User: The target is an archaeal 2-amino-4-hydroxy-6-hydroxymethyldihydropteridine diphosphokinase.

Target sequence: MNFAIISLGSNIEPEKNIRKSKAILSAEFRVLRETVPVKTKPMEFKQQPDFINMAILVETRKTLQELNKKLKETEKLLGRIKTENKAGPRTIDLDAVVWNLELKDRHVLEWPFLKASVKELLPELLNKTGKQAPNWAKQI

Starting nanobody, numbered sequentially rather than by an antibody scheme: QVQLQESGGGLVQAGGSLRLSCAASGSISSSDFMGWYRQAPGKQREFVAISDDKYTTYAGSVKGRFTISRDNAKNTVYLQMNSLEPEDTAVYYCNVFTDDGTYWGQGTQVTVSA

Here is the predicted structure of the unmutated complex.
Amino acid sequence: MNFAIISLGSNIEPEKNIRKSKAILSAEFRVLRETVPVKTKPMEFKQQPDFINMAILVETRKTLQELNKKLKETEKLLGRIKTENKAGPRTIDLDAVVWNLELKDRHVLEWPFLKASVKELLPELLNKTGKQAPNWAKQI
Amino acid sequence: QVQLQESGGGLVQAGGSLRLSCAASGSISSSDFMGWYRQAPGKQREFVAISDDKYTTYAGSVKGRFTISRDNAKNTVYLQMNSLEPEDTAVYYCNVFTDDGTYWGQGTQVTVSA
């Protein structure tokens, strides 16, 4: 059994696109816990609408490669709007930021929203794995 | 609690059409998502289509051939499947995503012969 923390972010019809993403992901993965969605400021390209962000903790028998494929397929399904600025507005952004106890996205240590979301989900992740907190988790 | 019952599956020749129905018992909001998924033998279940009262989304492999629709008065979602191909052969599952959870039907078999 594998566990992932998946971040969800959107600033194009964000309430609808996040809810639709959750519906699709819940059909593929067992959602164990989720954070309350929050409005956040853009981190890299400031000339765009604010995001709604949340994170979910899932369990799955899939590999990380299979999970990432489903995340990319879901982004494509929701009509991800490409701009010349790849950090710009989007219908949905789905990232596996933690896989089991391995950090997959360094922004977990840097961006306040993502740090807070992972910190909120970490107790359930540690409980499900039965393992001690990894060193990166002590920094958040 | 929501219970779902699919119907309308069967055997059809390539190029043919089928219409699947999924009737729900229990409370479903018009803003809940209803969707179709399918699982071919030996493969993982894959997304086909999803709808709420405003918007639909289709898998690329079925876009232009399949149409999802809802009748909220009957608590029923439909999947009109046209131009069927042998690769569409699968058990088709209906689901509902609500604030209280995701509910699944037992599935209906669709078999497309060459």

Every structure and every change in binding here is a computer prediction, not a measurement. What does F33L do in the binder's CDR1?

Reply: This mutant scores far below the starting design, which stays the parent. F33 lies against the target's R19, K20 and A23, and with leucine the binder cannot be placed reliably. The smaller side chain may cover too little of that helical surface in this design.

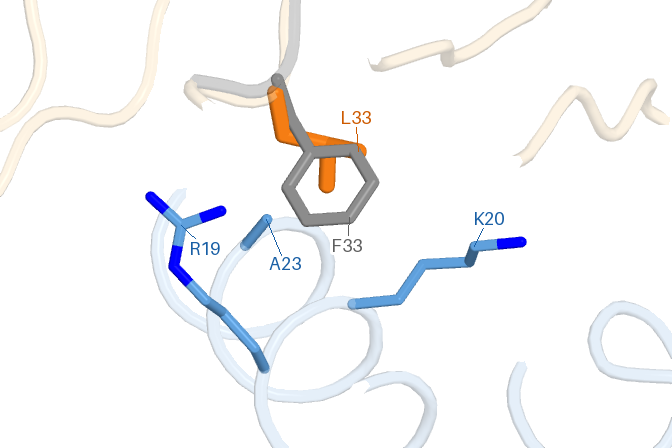
F33L overlaid on the parent's pose, with the old side chain gray, the new one orange and target residues R19, K20 and A23 blue. Throughout, dashed lines are the polar contacts of just the one model drawn; the text follows the consensus of the predictions, so the two can differ.

User: What about Y55F in CDR2?

Reply: Predicted binding is much weaker, so the swap is dropped. Y55 rests against the target's K16, while the mutant has no dependable pose. Only a hydroxyl is removed, which suggests that a polar group matters beside this lysine.

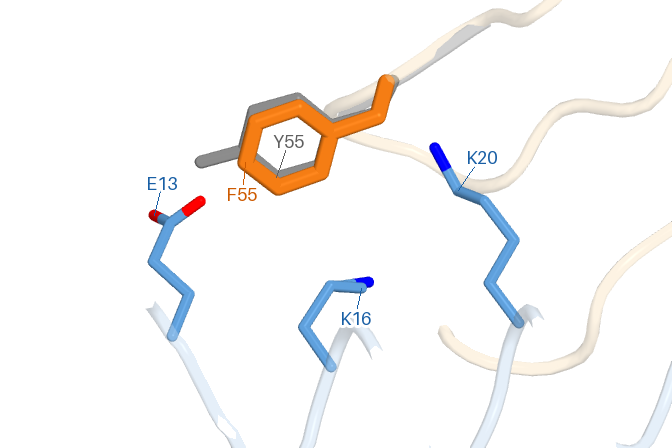
Y55F with target residues E13, K16 and K20.

User: And N95K in CDR3?

Reply: It scores far below the parent. N95 only grazes the target's A27, and the mutant's placement is uncertain, so the contacts explain little. A long, positive side chain may be hard to accommodate here.

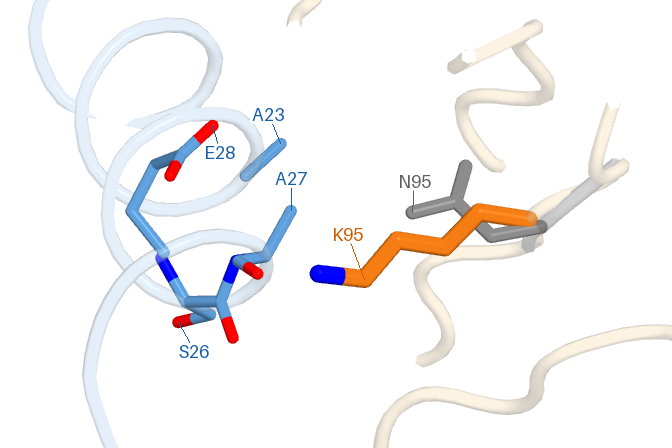
N95K on the parent's pose, near target residues A23, S26, A27 and E28.

User: What happens with F33L, K54E and T102N together?

Reply: This mutant is predicted to bind more tightly and becomes the parent. In CDR2, K54 has no lasting contact, whereas E54 forms a salt bridge with the target's K16. In CDR3, T102 just brushes the target's S26, whereas N102 hydrogen-bonds to it, although the binder's F97 stops touching that serine. L33 keeps the target's R19 and K20 but loses A23. Since F33L alone does badly, the other swaps probably compensate, but their contributions cannot be separated.

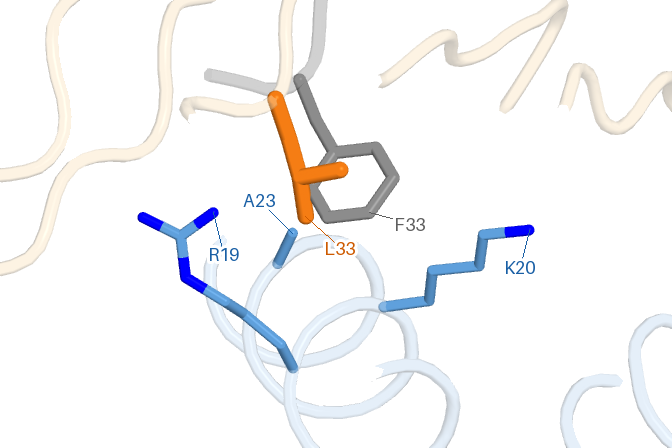
F33L with target residues R19, K20 and A23.

User: How does F97W in CDR3 fare on this new parent?

Reply: It is predicted to bind much more weakly. F97 nestles against the target's R19, K22 and A23, where a ring can meet the alanine methyl and the hydrocarbon stems of the charged residues. Tryptophan gives no reliable complex, perhaps because it is too bulky.

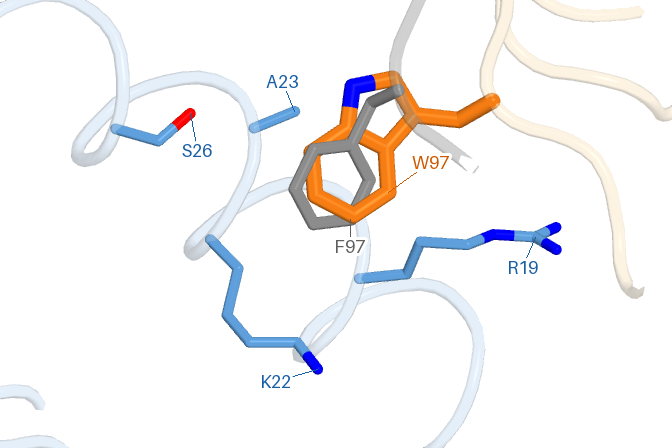
F97W with target residues R19, K22, A23 and S26.

User: What about combining S31E, F97I and N102H?

Reply: The combination scores far below the parent. It alters S31 in CDR1, which has a backbone hydrogen bond to the target's R19, along with the F97 ring and the N102 side chain that bonds to the target's S26. The new contacts are uncertain, and no single swap can be blamed from this mutant.

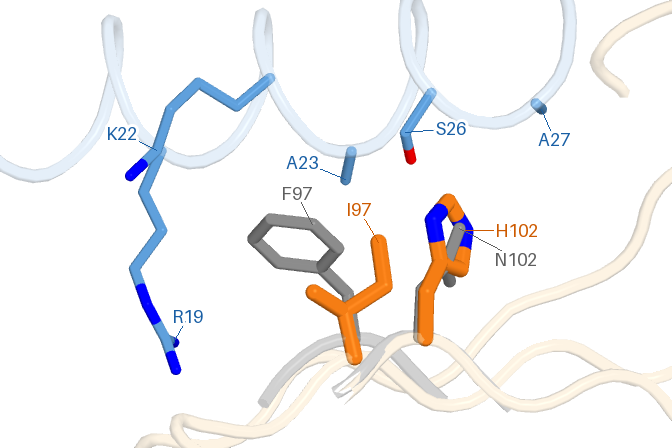
F97I and N102H on the parent's pose, with target residues R19, K22, A23, S26 and A27.

User: What does F97Q do?

Reply: Predicted binding is far weaker, with no trustworthy pose. A flexible, polar glutamine probably cannot replace the broad nonpolar face that phenylalanine offers the target's helix.

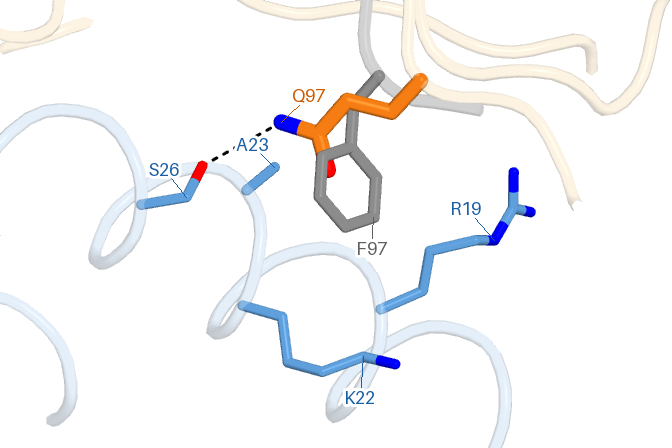
F97Q beside target residues R19, K22, A23 and S26.

User: And L33W?

Reply: That mutant scores far below the parent. L33 leans on the target's R19 and K20, and with tryptophan no clear binding arrangement emerges. Phenylalanine and leucine each fit here in some design, so the double ring may exceed the available room.

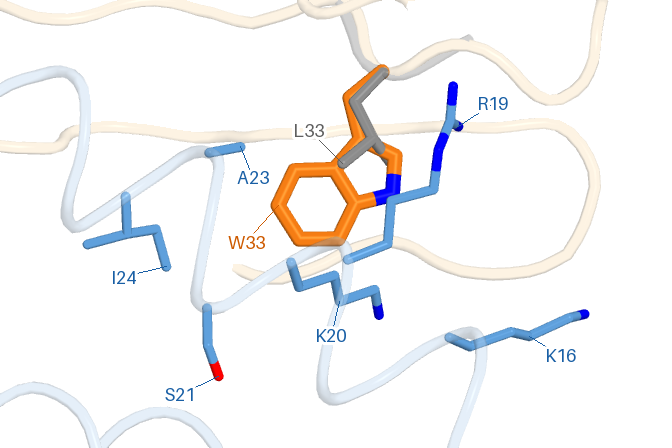
L33W on the parent's pose, with nearby target residues including K16, R19, K20 and A23.

User: What is the effect of F97E?

Reply: Predicted binding is much weaker than the parent's. The ring's contacts with the target's R19, K22 and A23 give way to an uncertain pose. Glutamate could in principle pair with the arginine or the lysine, but this spot seems to need nonpolar packing more than an opposite charge.

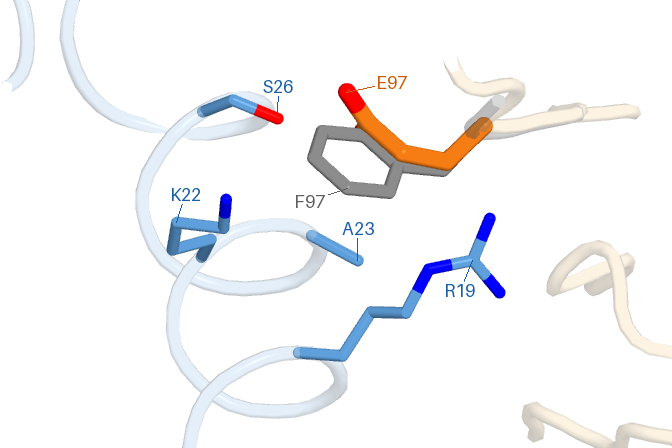
F97E on the parent's pose, with target residues R19, K22, A23 and S26.

User: How do D32N, L33S and D99A do as a set?

Reply: The mutant is predicted to bind far more weakly. In the parent, D32 in CDR1 and D99 in CDR3 both form salt bridges with the target's R19, while L33 lies against it. The swaps remove both charges and most of the leucine side chain, and the pose becomes uncertain. Any of these losses could contribute.

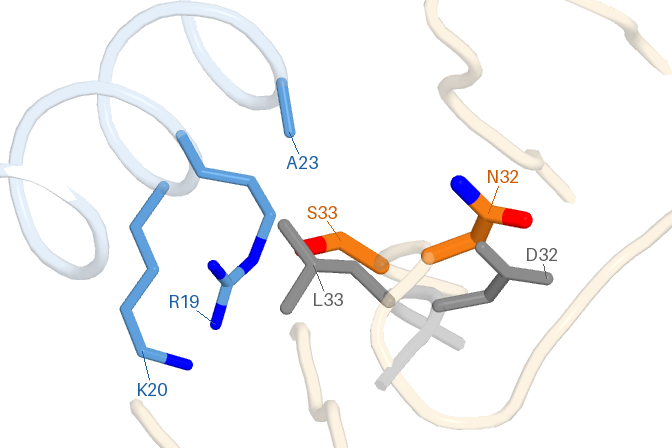
L33S and D32N with target residues R19, K20 and A23.

User: What about D99L?

Reply: It scores far below the parent. Leucine cannot form the salt bridge that D99 makes with the target's R19, and the binder no longer settles into a dependable position. A greasy side chain is probably a poor neighbor for the charged end of the arginine.

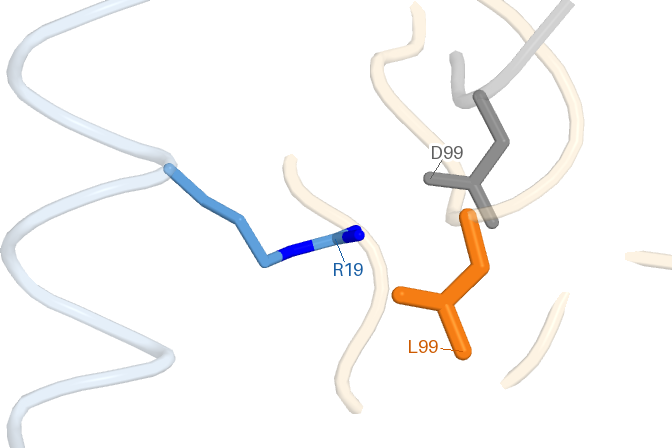
D99L beside target residue R19.

User: And D99Q?

Reply: Predicted binding is weaker than the parent's, though the drop is smaller than with leucine. Q99 makes no lasting contact with the target, and the binder's D32 also loses its salt bridge to the target's R19. One swap thus costs both bridges, which suggests that polarity alone is not enough and that the charge of D99 helps hold the arginine in place.

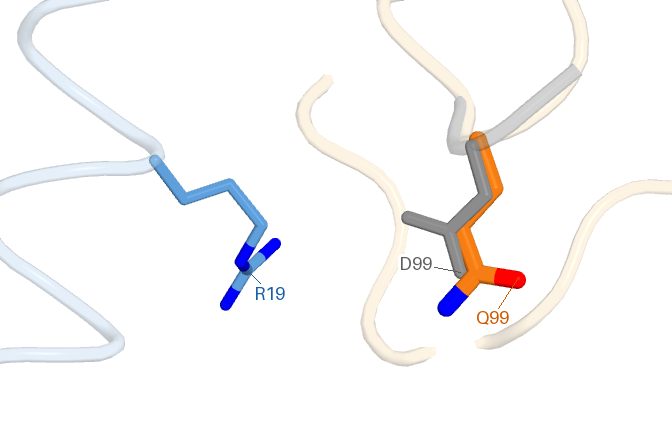
D99Q beside target residue R19.

User: What happens with S31D, D32T and T57S?

Reply: Together they score far below the parent. The binder's S31 and D32 both engage the target's R19, while T57 in CDR2 hydrogen-bonds to the target's K20 and touches its L77. The mutant cannot be placed reliably. Moving the acid from position 32 to 31 may spoil the pairing with arginine, and serine lacks the threonine methyl that may meet the leucine, but these effects cannot be told apart.

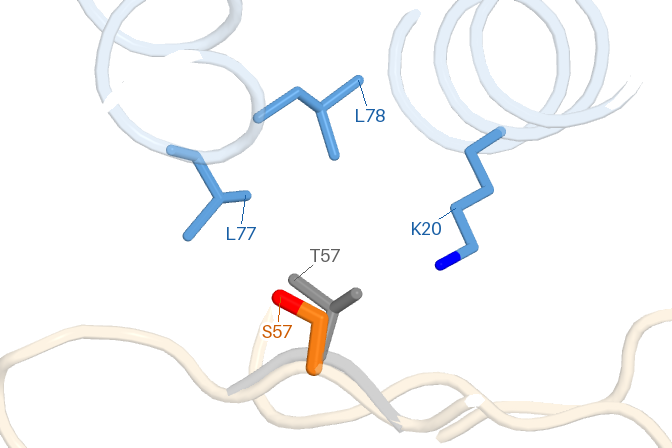
T57S on the parent's pose, with target residues K20, L77 and L78.

User: How does F97I do on its own?

Reply: It is predicted to bind much more weakly, so this swap alone could account for the earlier result with S31E and N102H. No clear pose remains once the ring against the target's R19, K22 and A23 is gone. Isoleucine is nonpolar too, so, taken with tryptophan, glutamine and glutamate, it suggests that the size and flat shape of phenylalanine matter as well.

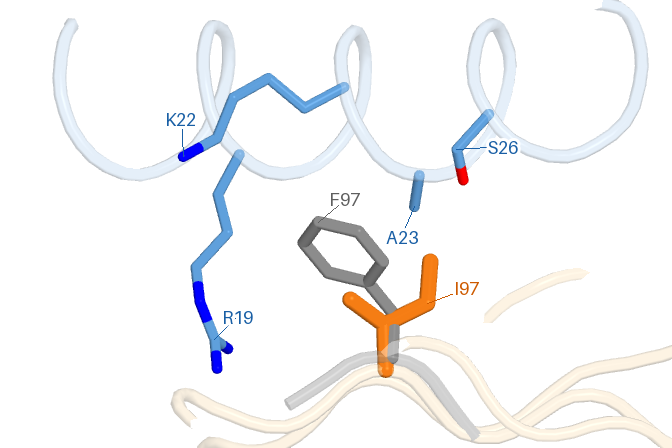
F97I on the parent's pose, with target residues R19, K22, A23 and S26.

User: What does Y55D do?

Reply: This mutant scores above the parent and takes its place. Where Y55 only rests against the target's K16, D55 forms salt bridges with both K16 and K20. These lysines lie about one helical turn apart, so a single carboxylate can reach the pair. Given the poor result for Y55F, the position appears to favor a polar group, particularly a negative one, over a bare ring.

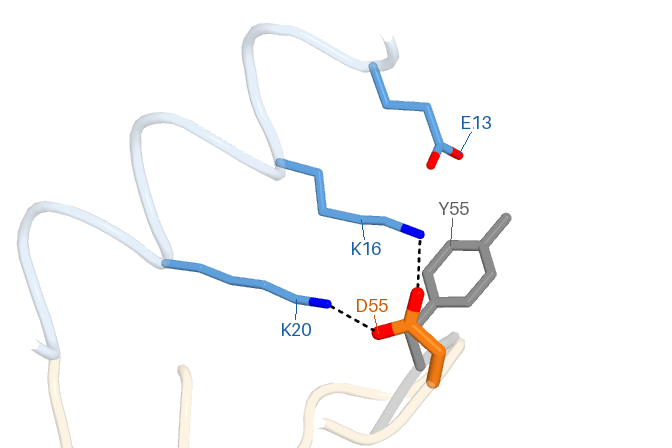
Y55D with target residues E13, K16 and K20.

User: And D52S in CDR2?

Reply: Predicted binding is stronger, and the swap is kept. D52 only skims the target's K16, and S52 has no persistent contact. Elsewhere, the binder's D55 now also lies against K16, while its E54 loses the salt bridge to that lysine and its F97 stops touching the target's R19. These contacts do not clearly explain the gain. Removing an acid from a loop that also carries E54 and D55 may ease repulsion within it.

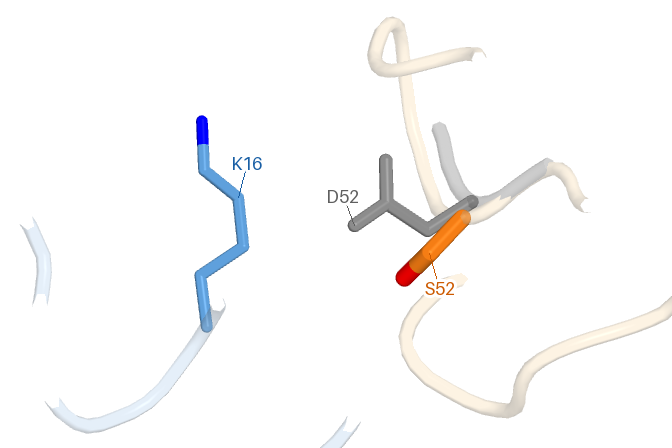
D52S near target residue K16.

User: Which design is best overall?

Reply: The best is this latest parent, which carries F33L, D52S, K54E, Y55D and T102N. It scores far above the starting design, and its interface is predicted with confidence.

Final sequence: QVQLQESGGGLVQAGGSLRLSCAASGSISSSDLMGWYRQAPGKQREFVAISSDEDTTYAGSVKGRFTISRDNAKNTVYLQMNSLEPEDTAVYYCNVFTDDGNYWGQGTQVTVSA

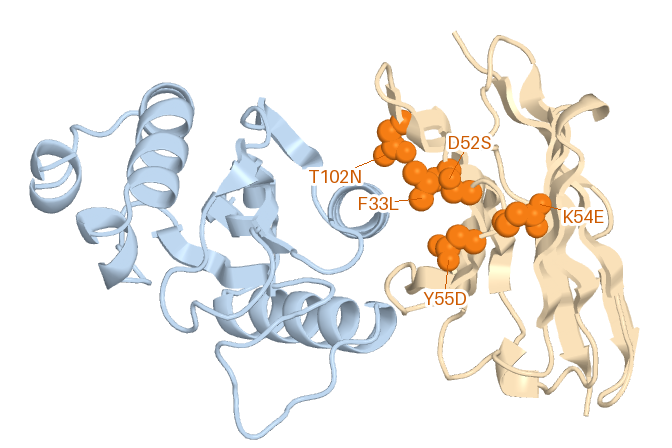
The whole final complex, with the target pale blue, the binder pale orange and the side chains that differ from the start as orange spheres.

User: What does this target want from a binder?

Reply: The predictions favor acidic side chains facing the positive residues of one target helix. The binder's D32 and D99 pair with the target's R19, supported by a backbone hydrogen bond from S31, and its D55 pairs with the target's K16 and K20. Placement seems to matter more than total charge, since serine is preferred to aspartate at binder position 52. E54 and N102 are carried along, but neither is tested alone or is among the final design's steady contacts.

They also favor closely fitted nonpolar packing: phenylalanine at binder position 97 against the target's K22 and A23, and leucine or phenylalanine at 33, depending on the accompanying swaps, against the target's R19 and K20. The binder's T57 links the target's K20 and L77. The framework contributes too, though no swap tests it. Its Y37 and W104 cover the target's A27, its F47 meets the target's I24 and L77, and its Q44 and R45 hydrogen-bond to the target's K62 and A27 backbone, respectively.

In the binder, the predictions argue against replacing F97, removing the charge at 99, or placing tryptophan at 33, phenylalanine at 55 or lysine at 95.